# Nanobody variants against bacterial ribonuclease 3

Target, bacterial ribonuclease 3: MKSGAIGRFLEKKGLSGSKEIEEALTHKSAELPHYERLEFLGDAVIGLVVSEFLYENFYHEDVGEMARLKGYLVSRDVLYRIGVKNRIAEAAKTGNTLKRAEIRKNKNIVSDMVESVIGAVYLLLGLEETRALINTVYSSEYKLIKKKRDLGDYKSELQMKSLGAGYGLPEYTITKSAGKEHSKRFYVAAGINGIIRGRGSGASLKEAEQSAAKQALKKHF

Starting nanobody, numbered sequentially along the chain: QLQLVETGGGLVKPGGSLRLSCVVSGFIVSSYIMAWVRQAPGKELEWVSSINPILDETYYEDSVKGRFTISTDNAKNTLYLQMSSLKPEDTAVYYCARQLYFDPSGLSALVHWGQGTQVTVSS

This is the structural model for those sequences.
């Protein structure tokens, strides 16, 4: 565990060997206290932080897609990969009959212990430190889903291309909004260096900005 | 609403120093990887430095190592770039950004950019 982000964090914070961390790494086959209550708490904390990430970075997706991405990110398979990468099985405390190799292959135990360690960190250090740890250990998964979803994120693509070309940041201006509340449309211009490079519309400002960015990319990049 | 505002740029002679500030609202700086990037006139965007506050890790592009220092002030929710021994080739617009994951080769991992601040190093 020492070579992974979790172990390095725990050592830096002086938490290696604390009762909460030992409990978080103790399987019920050994003795009480064990990780189940901390796992329950850690599940909620991970869910919150992952939801914050999706809210802030996937604003062009509808809530149904955000819910599917959250389901993926908090899945046993993802938590297991995080646990393997952080070598969490090597630190597990178990009864005499449970071999280390069996723990490494057990998705339930490894995933539960990732959650329980997060629960313990939350109790010891609070939400801000725990958010930072979660965002660090989720880095590979965030990269994966961001890469798959960058198709259609025209604002981000326009920003990168505009900066790369020396034109500075794109600016978005609402030019019109029209229609009834339940069918309202927004019209937006995307400007670069004070020149309108694209126009778009949508049922929300975010959709309209993406539409304007798409046009700017097609016309000028 | 996330906002990053860079300040502290200006005109300075070669060998001089500047400290850039990036005041952040809408998120807690110490919960994220943060970066400085720059763009010189007529050149492509260049990664300068990143900080991972959870692991106390700082990273620098080779041309600025030993001259630039990235840091945060959590009480002010502010990211800094202390620049010393400035050279004419450091002339650029400097931007702060939040970084999804550390990747010095991948500008695509940078999100939520500031407006930028001009640094000019000239005799």
């Amino acid at each position: 565990m020492k070579s992974g982000a979790i172990g390095r964090f725990l050592e830096k914070k002086g938490l290696s060997g604390s009762k909460e961390i030992e409990e978080a790494l103790t399987h019920k086959s050994a003795e009480l206290p064990h990780y189940e209550r901390l796992e329950f708490l850690g599940d909620a904390v991970i869910g919150l932080v992952v939801s914050e990430f999706l809210y802030e970075n996937f604003y062009h997706e509808d809530v149904g897609e955000m819910a599917r991405l959250k389901g993926y990110l908090v899945s046993r398979d993802v938590l297991y990969r995080i646990g393997v990468k952080n070598r969490i099985a090597e630190a597990a405390k178990t009864g005499n009959t449970l071999k280390r190799a069996e723990i490494r292959k057990n998705k339930n135990i490894v995933s539960d212990m990732v959650e329980s360690v997060i629960g313990a960190v939350y109790l010891l250090l609070g939400l801000e430190e725990t958010r930072a740890l979660i965002n660090t250990v989720y880095s590979s998964e965030y990269k994966l889903i961001k890469k798959k979803r960058d198709l259609g994120d025209y604002k981000s693509e326009l920003q990168m291309k505009s900066l790369g070309a020396g034109y500075g940041l794109p600016e978005y201006t609402i030019t019109k909004s029209a229609g009834k509340e339940h069918s309202k449309r927004f019209y937006v211009a995307a400007g670069i260096n004070g020149i309108i490079r694209g126009r778009g519309s949508g049922a929300s400002l975010k959709e309209a900005e993406q539409s304007a960015a798409k046009q700017a990319l097609k016309k000028h990049f | 609403q996330l906002q990053l505002v860079e300040t502290g740029g200006g005109l300075v002679k070669p060998g001089g120093s500047l400290r850039l500030s990036c005041v952040v609202s809408g998120f807690i700086v110490s919960s994220y990887i943060m970066a400085w990037v720059r763009q010189a006139p007529g050149k492509e965007l260049e990664w300068v430095s990143s900080i991972n506050p959870i692991l106390d890790e700082t990273y620098y592009e080779d041309s600025v190592k030993g001259r630039f220092t990235i840091s945060t002030d959590n009480a002010k929710n502010t990211l800094y770039l202390q620049m010393s021994s400035l050279k004419p080739e450091d002339t650029a617009v400097y931007y702060c950004a939040r970084q999804l994951y550390f990747d010095p080769s991948g500008l695509s991992a940078l999100v939520h950019w500031g407006q930028g601040t001009q640094v000019t190093v000239s005799s």

Every effect reported here rests on a computed assessment of a predicted interface, so neither structures nor outcomes were measured.

## Step 1: serine 31 to arginine

Arginine at this CDR1 position decreased predicted affinity. Ser31 had only grazed the target's Glu128 and Ala132. The mutant could not be placed reliably on the target, so no new contacts explained the result.

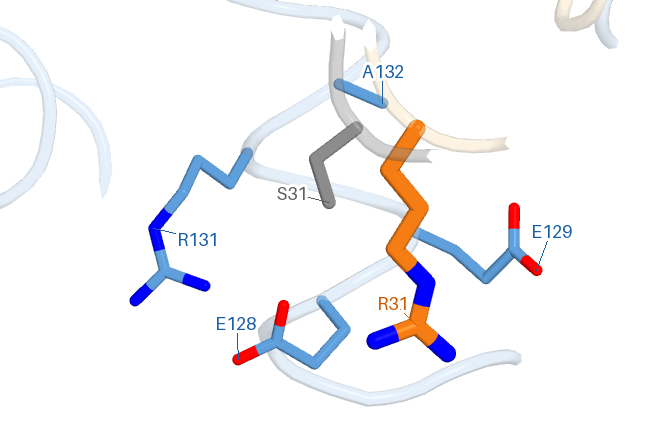
Serine 31 (gray) to arginine (orange), near target Glu128, Arg131 and Ala132 (blue). Only one of the repeated predictions is pictured each time, with dashes for its possible hydrogen bonds; a bond that most other predictions lack is treated as absent in the text.

## Step 2: isoleucine 54 to phenylalanine, glutamate 57 to aspartate, arginine 98 to tyrosine

Together, these mutations were predicted to weaken binding. Ile54 had rested against target Phe9 and Ala132, while Glu57 and Arg98 had formed salt bridges with target Arg8 and Glu56, respectively. The mutant's placement was uncertain, and no single mutation could be blamed.

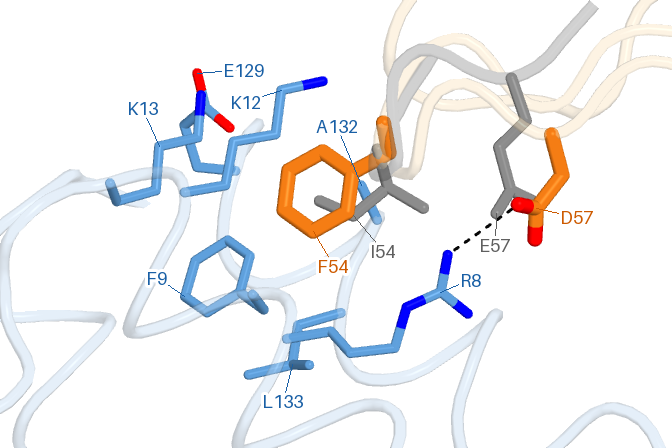
Isoleucine 54 to phenylalanine and glutamate 57 to aspartate, near target Arg8, Phe9 and Ala132.

## Step 3: histidine 112 to asparagine

Predicted binding was unchanged with asparagine, and the starting design remained the current lead. His112 in CDR3 had merely brushed target Glu56, and its replacement made no lasting contact.

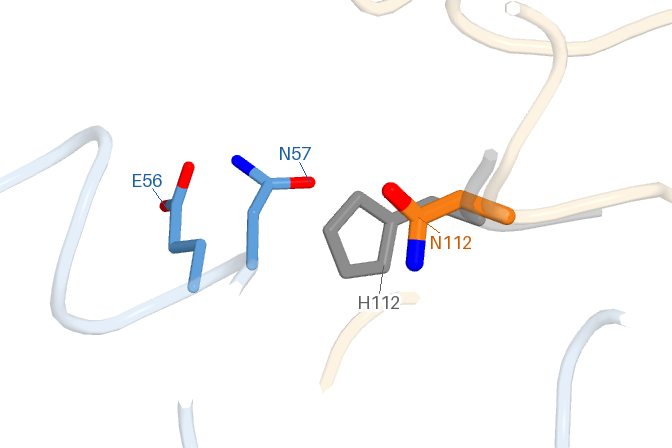
Histidine 112 to asparagine, near target Glu56 and Asn57.

## Step 4: glycine 106 to aspartate

Aspartate here greatly increased predicted affinity, and the variant became the current lead. Gly106 in CDR3 had lacked a stable partner, whereas Asp106 formed a salt bridge with target Lys147. A negative charge probably suited this lysine-rich helix. The binder's Asn52 also gained a hydrogen bond to target Thr136.

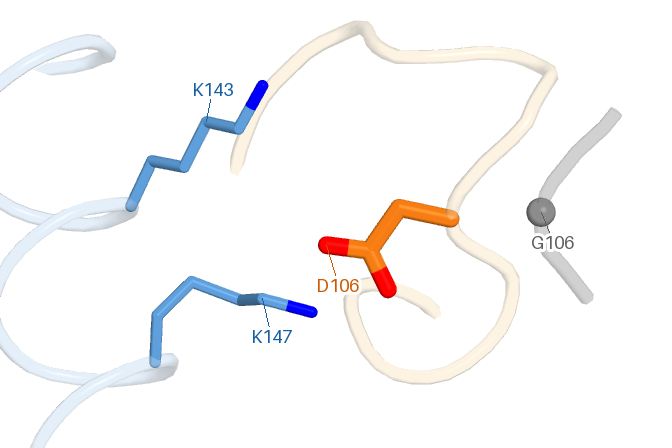
Glycine 106 to aspartate, near target Lys143 and Lys147.

## Step 5: leucine 100 to lysine

Predicted binding was sharply reduced by this CDR3 mutation. Leu100 had packed against target Phe53 and Lys146. Lys100 instead hydrogen-bonded to target Asn57 and brought its positive charge close to Lys146, while the binder's Asp106 lost its salt bridge. Repulsion and lost hydrophobic packing probably both contributed.

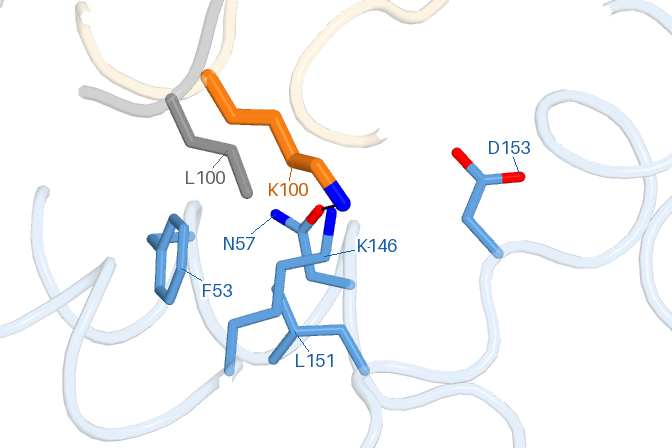
Leucine 100 to lysine, near target Phe53, Asn57 and Lys146.

## Step 6: serine 31 to isoleucine

The isoleucine variant ranked lower. In the current lead, Ser31 hydrogen-bonded to target Glu128, including its backbone, and lay against target Arg131. Ile31 touched target Glu128 and Ala132 without those bonds, suggesting that nonpolar bulk was a poor substitute for a small hydroxyl group.

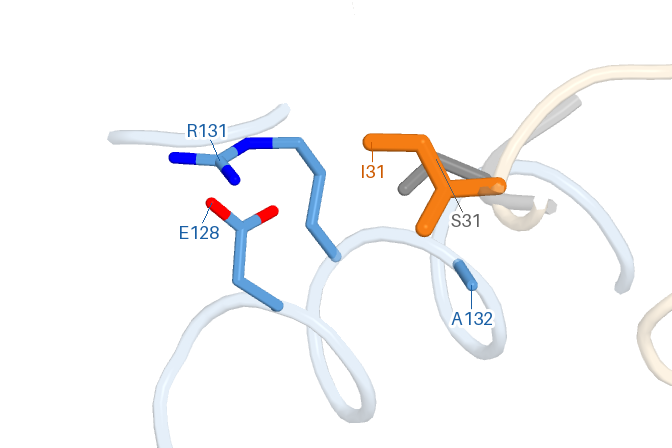
Serine 31 to isoleucine, near target Glu128, Arg131 and Ala132.

## Step 7: phenylalanine 102 to aspartate

This CDR3 mutation was predicted to strengthen binding and was carried forward. Phe102 had made no consistent contact, while Asp102 formed a backbone hydrogen bond with target Ser139. The binder's Ser31 and Ser108 gained hydrogen bonds to target Asn135 and Lys147, respectively, so the benefit may have come partly from how the loops settled.

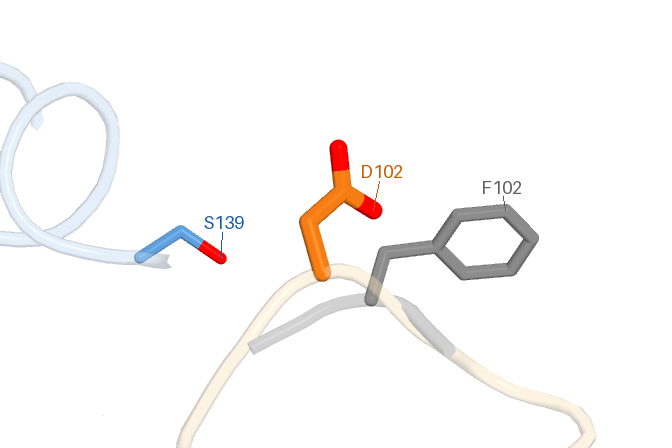
Phenylalanine 102 to aspartate, near target Ser139.

## Step 8: isoleucine 28 to phenylalanine, isoleucine 54 to leucine, serine 108 to glycine

Predicted binding was improved, and all three mutations entered the current lead. Phe28 lay against target Glu128, as isoleucine had. Leu54 in CDR2 kept the contacts with target Phe9, Leu133 and Thr136 and added Ala132. Gly108 gave up serine's hydrogen bonds to target Lys146 and Lys147. Leucine may have fitted its largely hydrophobic patch better, but its contribution was not isolated.

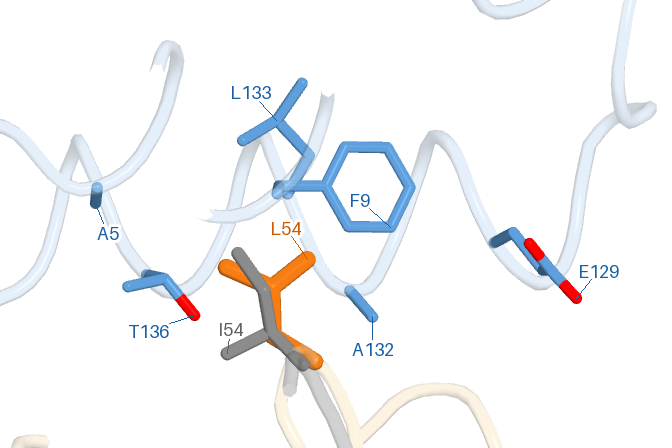
Isoleucine 54 to leucine, near target Phe9, Ala132, Leu133 and Thr136.

## Step 9: aspartate 103 to glutamate

Glutamate left predicted affinity about the same and was not kept. Both acids formed a salt bridge from CDR3 to target Lys143, so charge seemed to matter more than length.

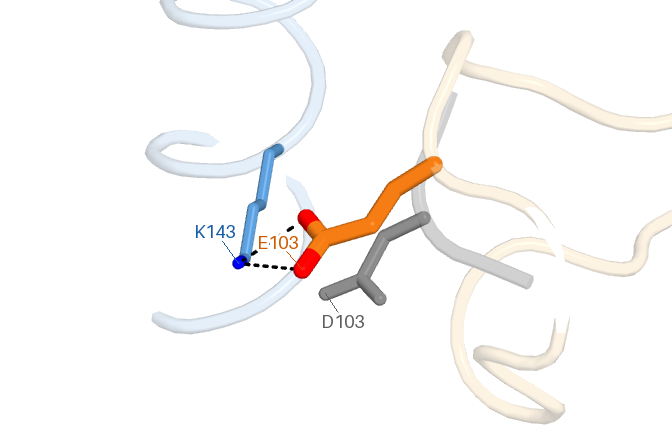
Aspartate 103 to glutamate, near target Lys143.

## Step 10: proline 53 to alanine

Predicted affinity decreased steeply with alanine. Pro53 had only skimmed target Ala132, and Ala53 had no steady partner, so direct contacts did not explain the loss. Proline's rigid ring may have held CDR2 in shape: without it, the neighbouring Leu54 lost contact with target Thr136. Hydrogen bonds from CDR1 to target Glu128 and Arg131 also disappeared.

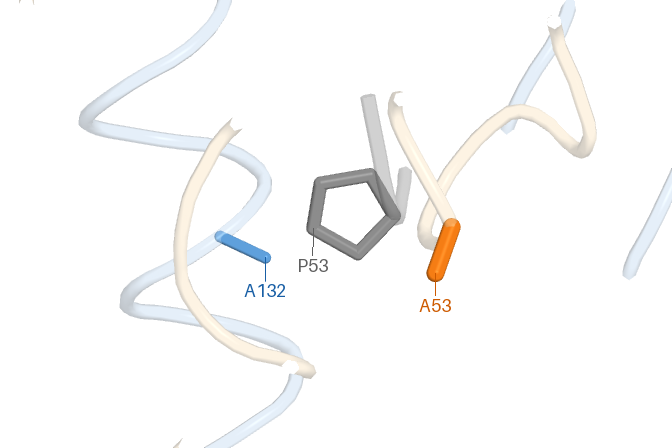
Proline 53 to alanine, near target Ala132.

## Step 11: leucine 54 to valine

The valine variant ranked level with the current lead, which kept leucine. Though smaller, Val54 still reached target Phe9, Ala132, Leu133 and Thr136, consistent with a patch that accepted several hydrophobic shapes.

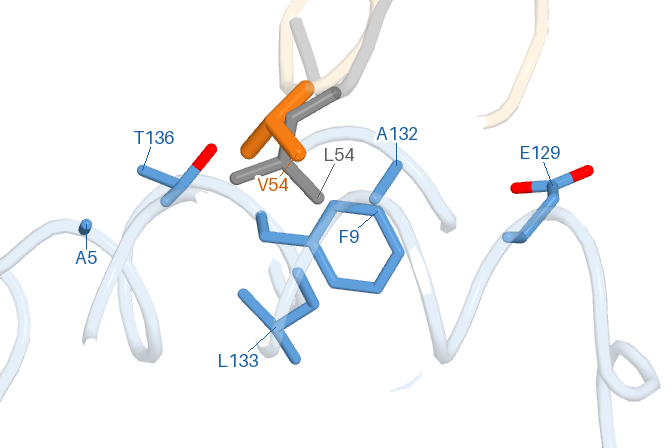
Leucine 54 to valine, near target Phe9, Ala132, Leu133 and Thr136.

## Step 12: serine 31 to valine

Valine here was predicted to weaken binding greatly. Ser31 had hydrogen-bonded with target Glu128, Arg131 and Asn135, whereas Val31 retained only the packing against Arg131. As with arginine and isoleucine, the result pointed to a site suited to a small polar residue.

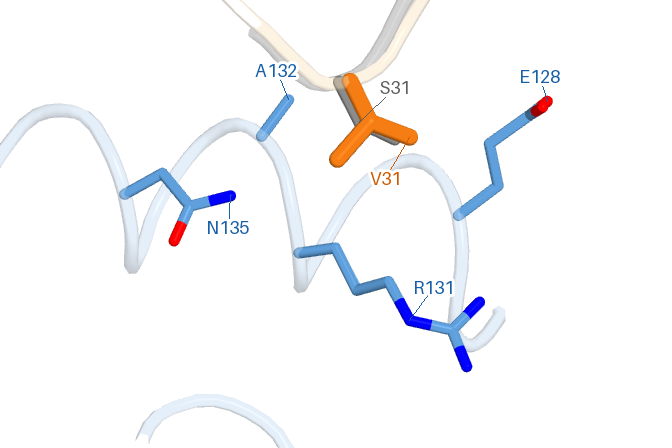
Serine 31 to valine, near target Glu128, Arg131 and Asn135.

## Step 13: leucine 100 to isoleucine

Predicted binding was essentially unchanged by isoleucine, and leucine stayed. Ile100 lost the contact with target Tyr142 but still sat against Phe53 and Lys146, which apparently sufficed.

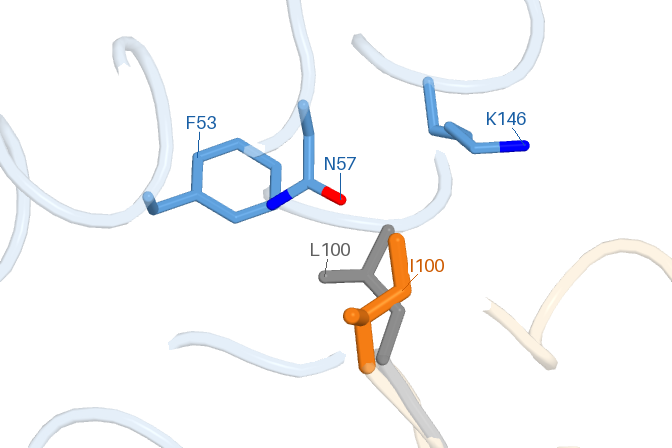
Leucine 100 to isoleucine, near target Phe53 and Lys146, with the old binder overlaid on the new pose.

## Step 14: glutamate 57 to glutamine, arginine 98 to lysine, tyrosine 101 to tryptophan

This combination made little difference to predicted affinity and was not adopted. Gln57 lost the salt bridge to target Arg8, while Lys98 preserved the one to target Glu56. Trp101 kept tyrosine's contacts with target Ser139, Lys143 and Lys146, and its larger ring also reached Tyr142 and Lys147. Gains and losses may have cancelled, or each may have been small.

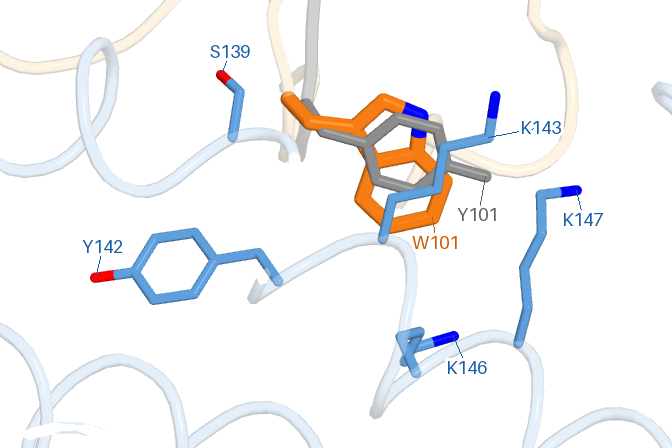
Tyrosine 101 to tryptophan, near target Tyr142, Lys143 and Lys147, with the old binder overlaid on the new pose.

## Step 15: leucine 54 to tyrosine

With tyrosine, predicted affinity held steady, and the current lead was retained. Tyr54 covered target Phe9, Leu133 and Thr136, lost Ala132, and hydrogen-bonded to the backbone of target Ala5. The patch appeared to have room for an aromatic ring.

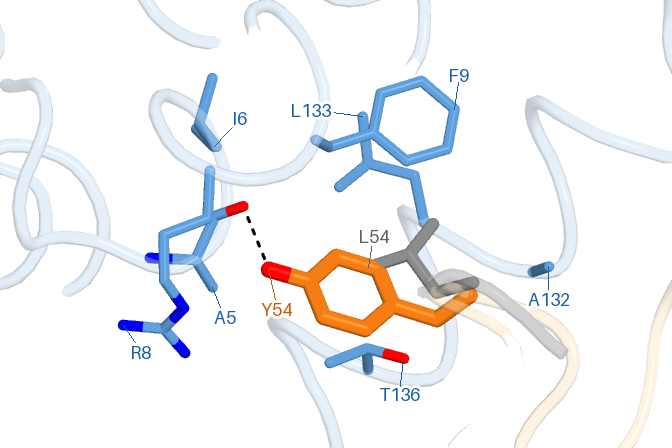
Leucine 54 to tyrosine, near target Ala5, Phe9, Leu133 and Thr136.

## Step 16: leucine 100 to phenylalanine

Phenylalanine reduced predicted binding. Its ring stayed against target Phe53 but contacted Asn57 in place of Tyr142 and Lys146. Hydrophobicity alone seemed insufficient, with branched aliphatic side chains better able to span target Phe53 and Lys146.

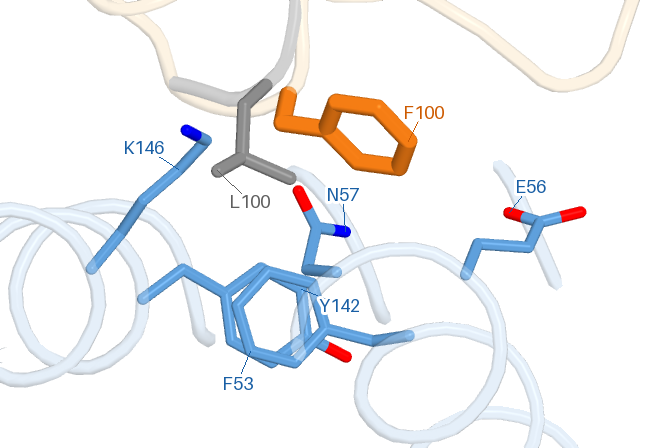
Leucine 100 to phenylalanine, near target Phe53, Asn57, Tyr142 and Lys146.

## Step 17: leucine 54 to tyrosine, leucine 55 to arginine, arginine 98 to tyrosine

This variant ranked far lower. Tyr54 lacked leucine's contacts with target Phe9 and Leu133. Leu55 had packed against target Arg8, Phe9 and Lys12, whereas Arg55 kept only the backbone hydrogen bond to Lys12 and placed a like charge beside Arg8. Tyr98 traded the salt bridge with target Glu56 for a hydrogen bond to Asn57. Since Tyr54 alone had been tolerated, the other mutations were likelier causes, though their effects could not be separated.

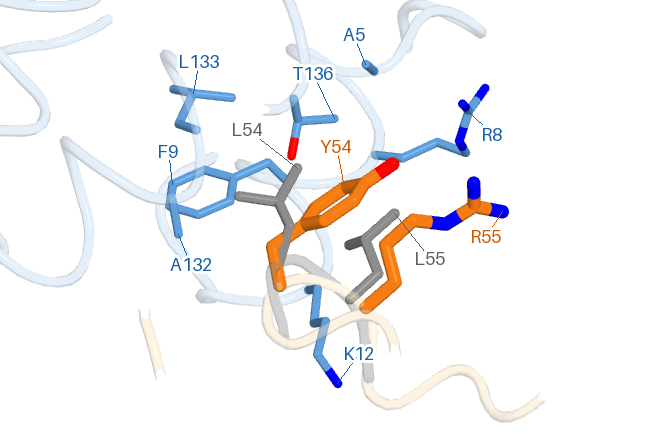
Leucine 54 to tyrosine and leucine 55 to arginine, near target Arg8, Phe9, Lys12 and Thr136.

## Final design

The best design was the lead from step 8, which ranked far higher than the start and differed from it by Phe28, Leu54, Asp102, Asp106 and Gly108.

Final sequence: QLQLVETGGGLVKPGGSLRLSCVVSGFFVSSYIMAWVRQAPGKELEWVSSINPLLDETYYEDSVKGRFTISTDNAKNTLYLQMSSLKPEDTAVYYCARQLYDDPSDLGALVHWGQGTQVTVSS

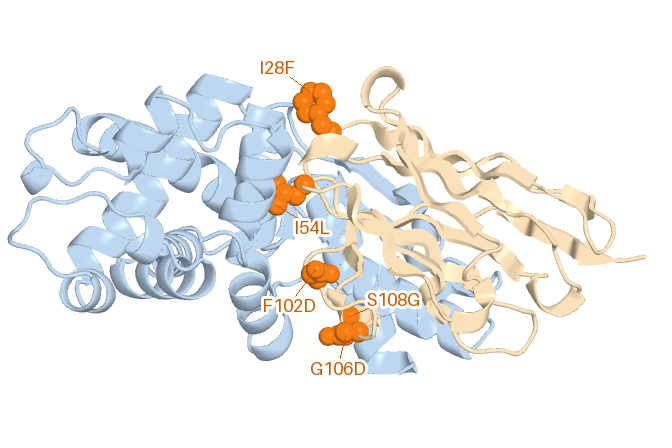
The final complex, with the target pale blue, the binder pale orange and the side chains that differ from the start as orange spheres.

## What the predictions favored

The modelled interface ran mainly along target helices, with the binder's framework also contacting target Met160, Leu163 and Leu169. In CDR3, the predictions favored acidic residues facing the target's lysines, above all Asp106 opposite Lys147, with either acid at 103 opposite Lys143. Aspartate was preferred to phenylalanine at 102. Position 100 needed a branched aliphatic residue, leucine or isoleucine, against target Phe53 and Lys146. The highest-ranked designs also kept an aromatic ring at 101 and a positive charge at 98 for target Glu56.

In CDR1 and CDR2, the predictions favored the small, hydrogen-bonding Ser31 and the rigid Pro53. Binder positions 54 and 55 supplied hydrophobic packing around target Phe9, with leucine, valine or tyrosine all accepted at 54.

They disfavored larger or nonpolar residues at 31, alanine at 53, and lysine or phenylalanine at 100. Arginine at 55 and tyrosine at 98 also looked unfavorable, although both were seen only in combinations.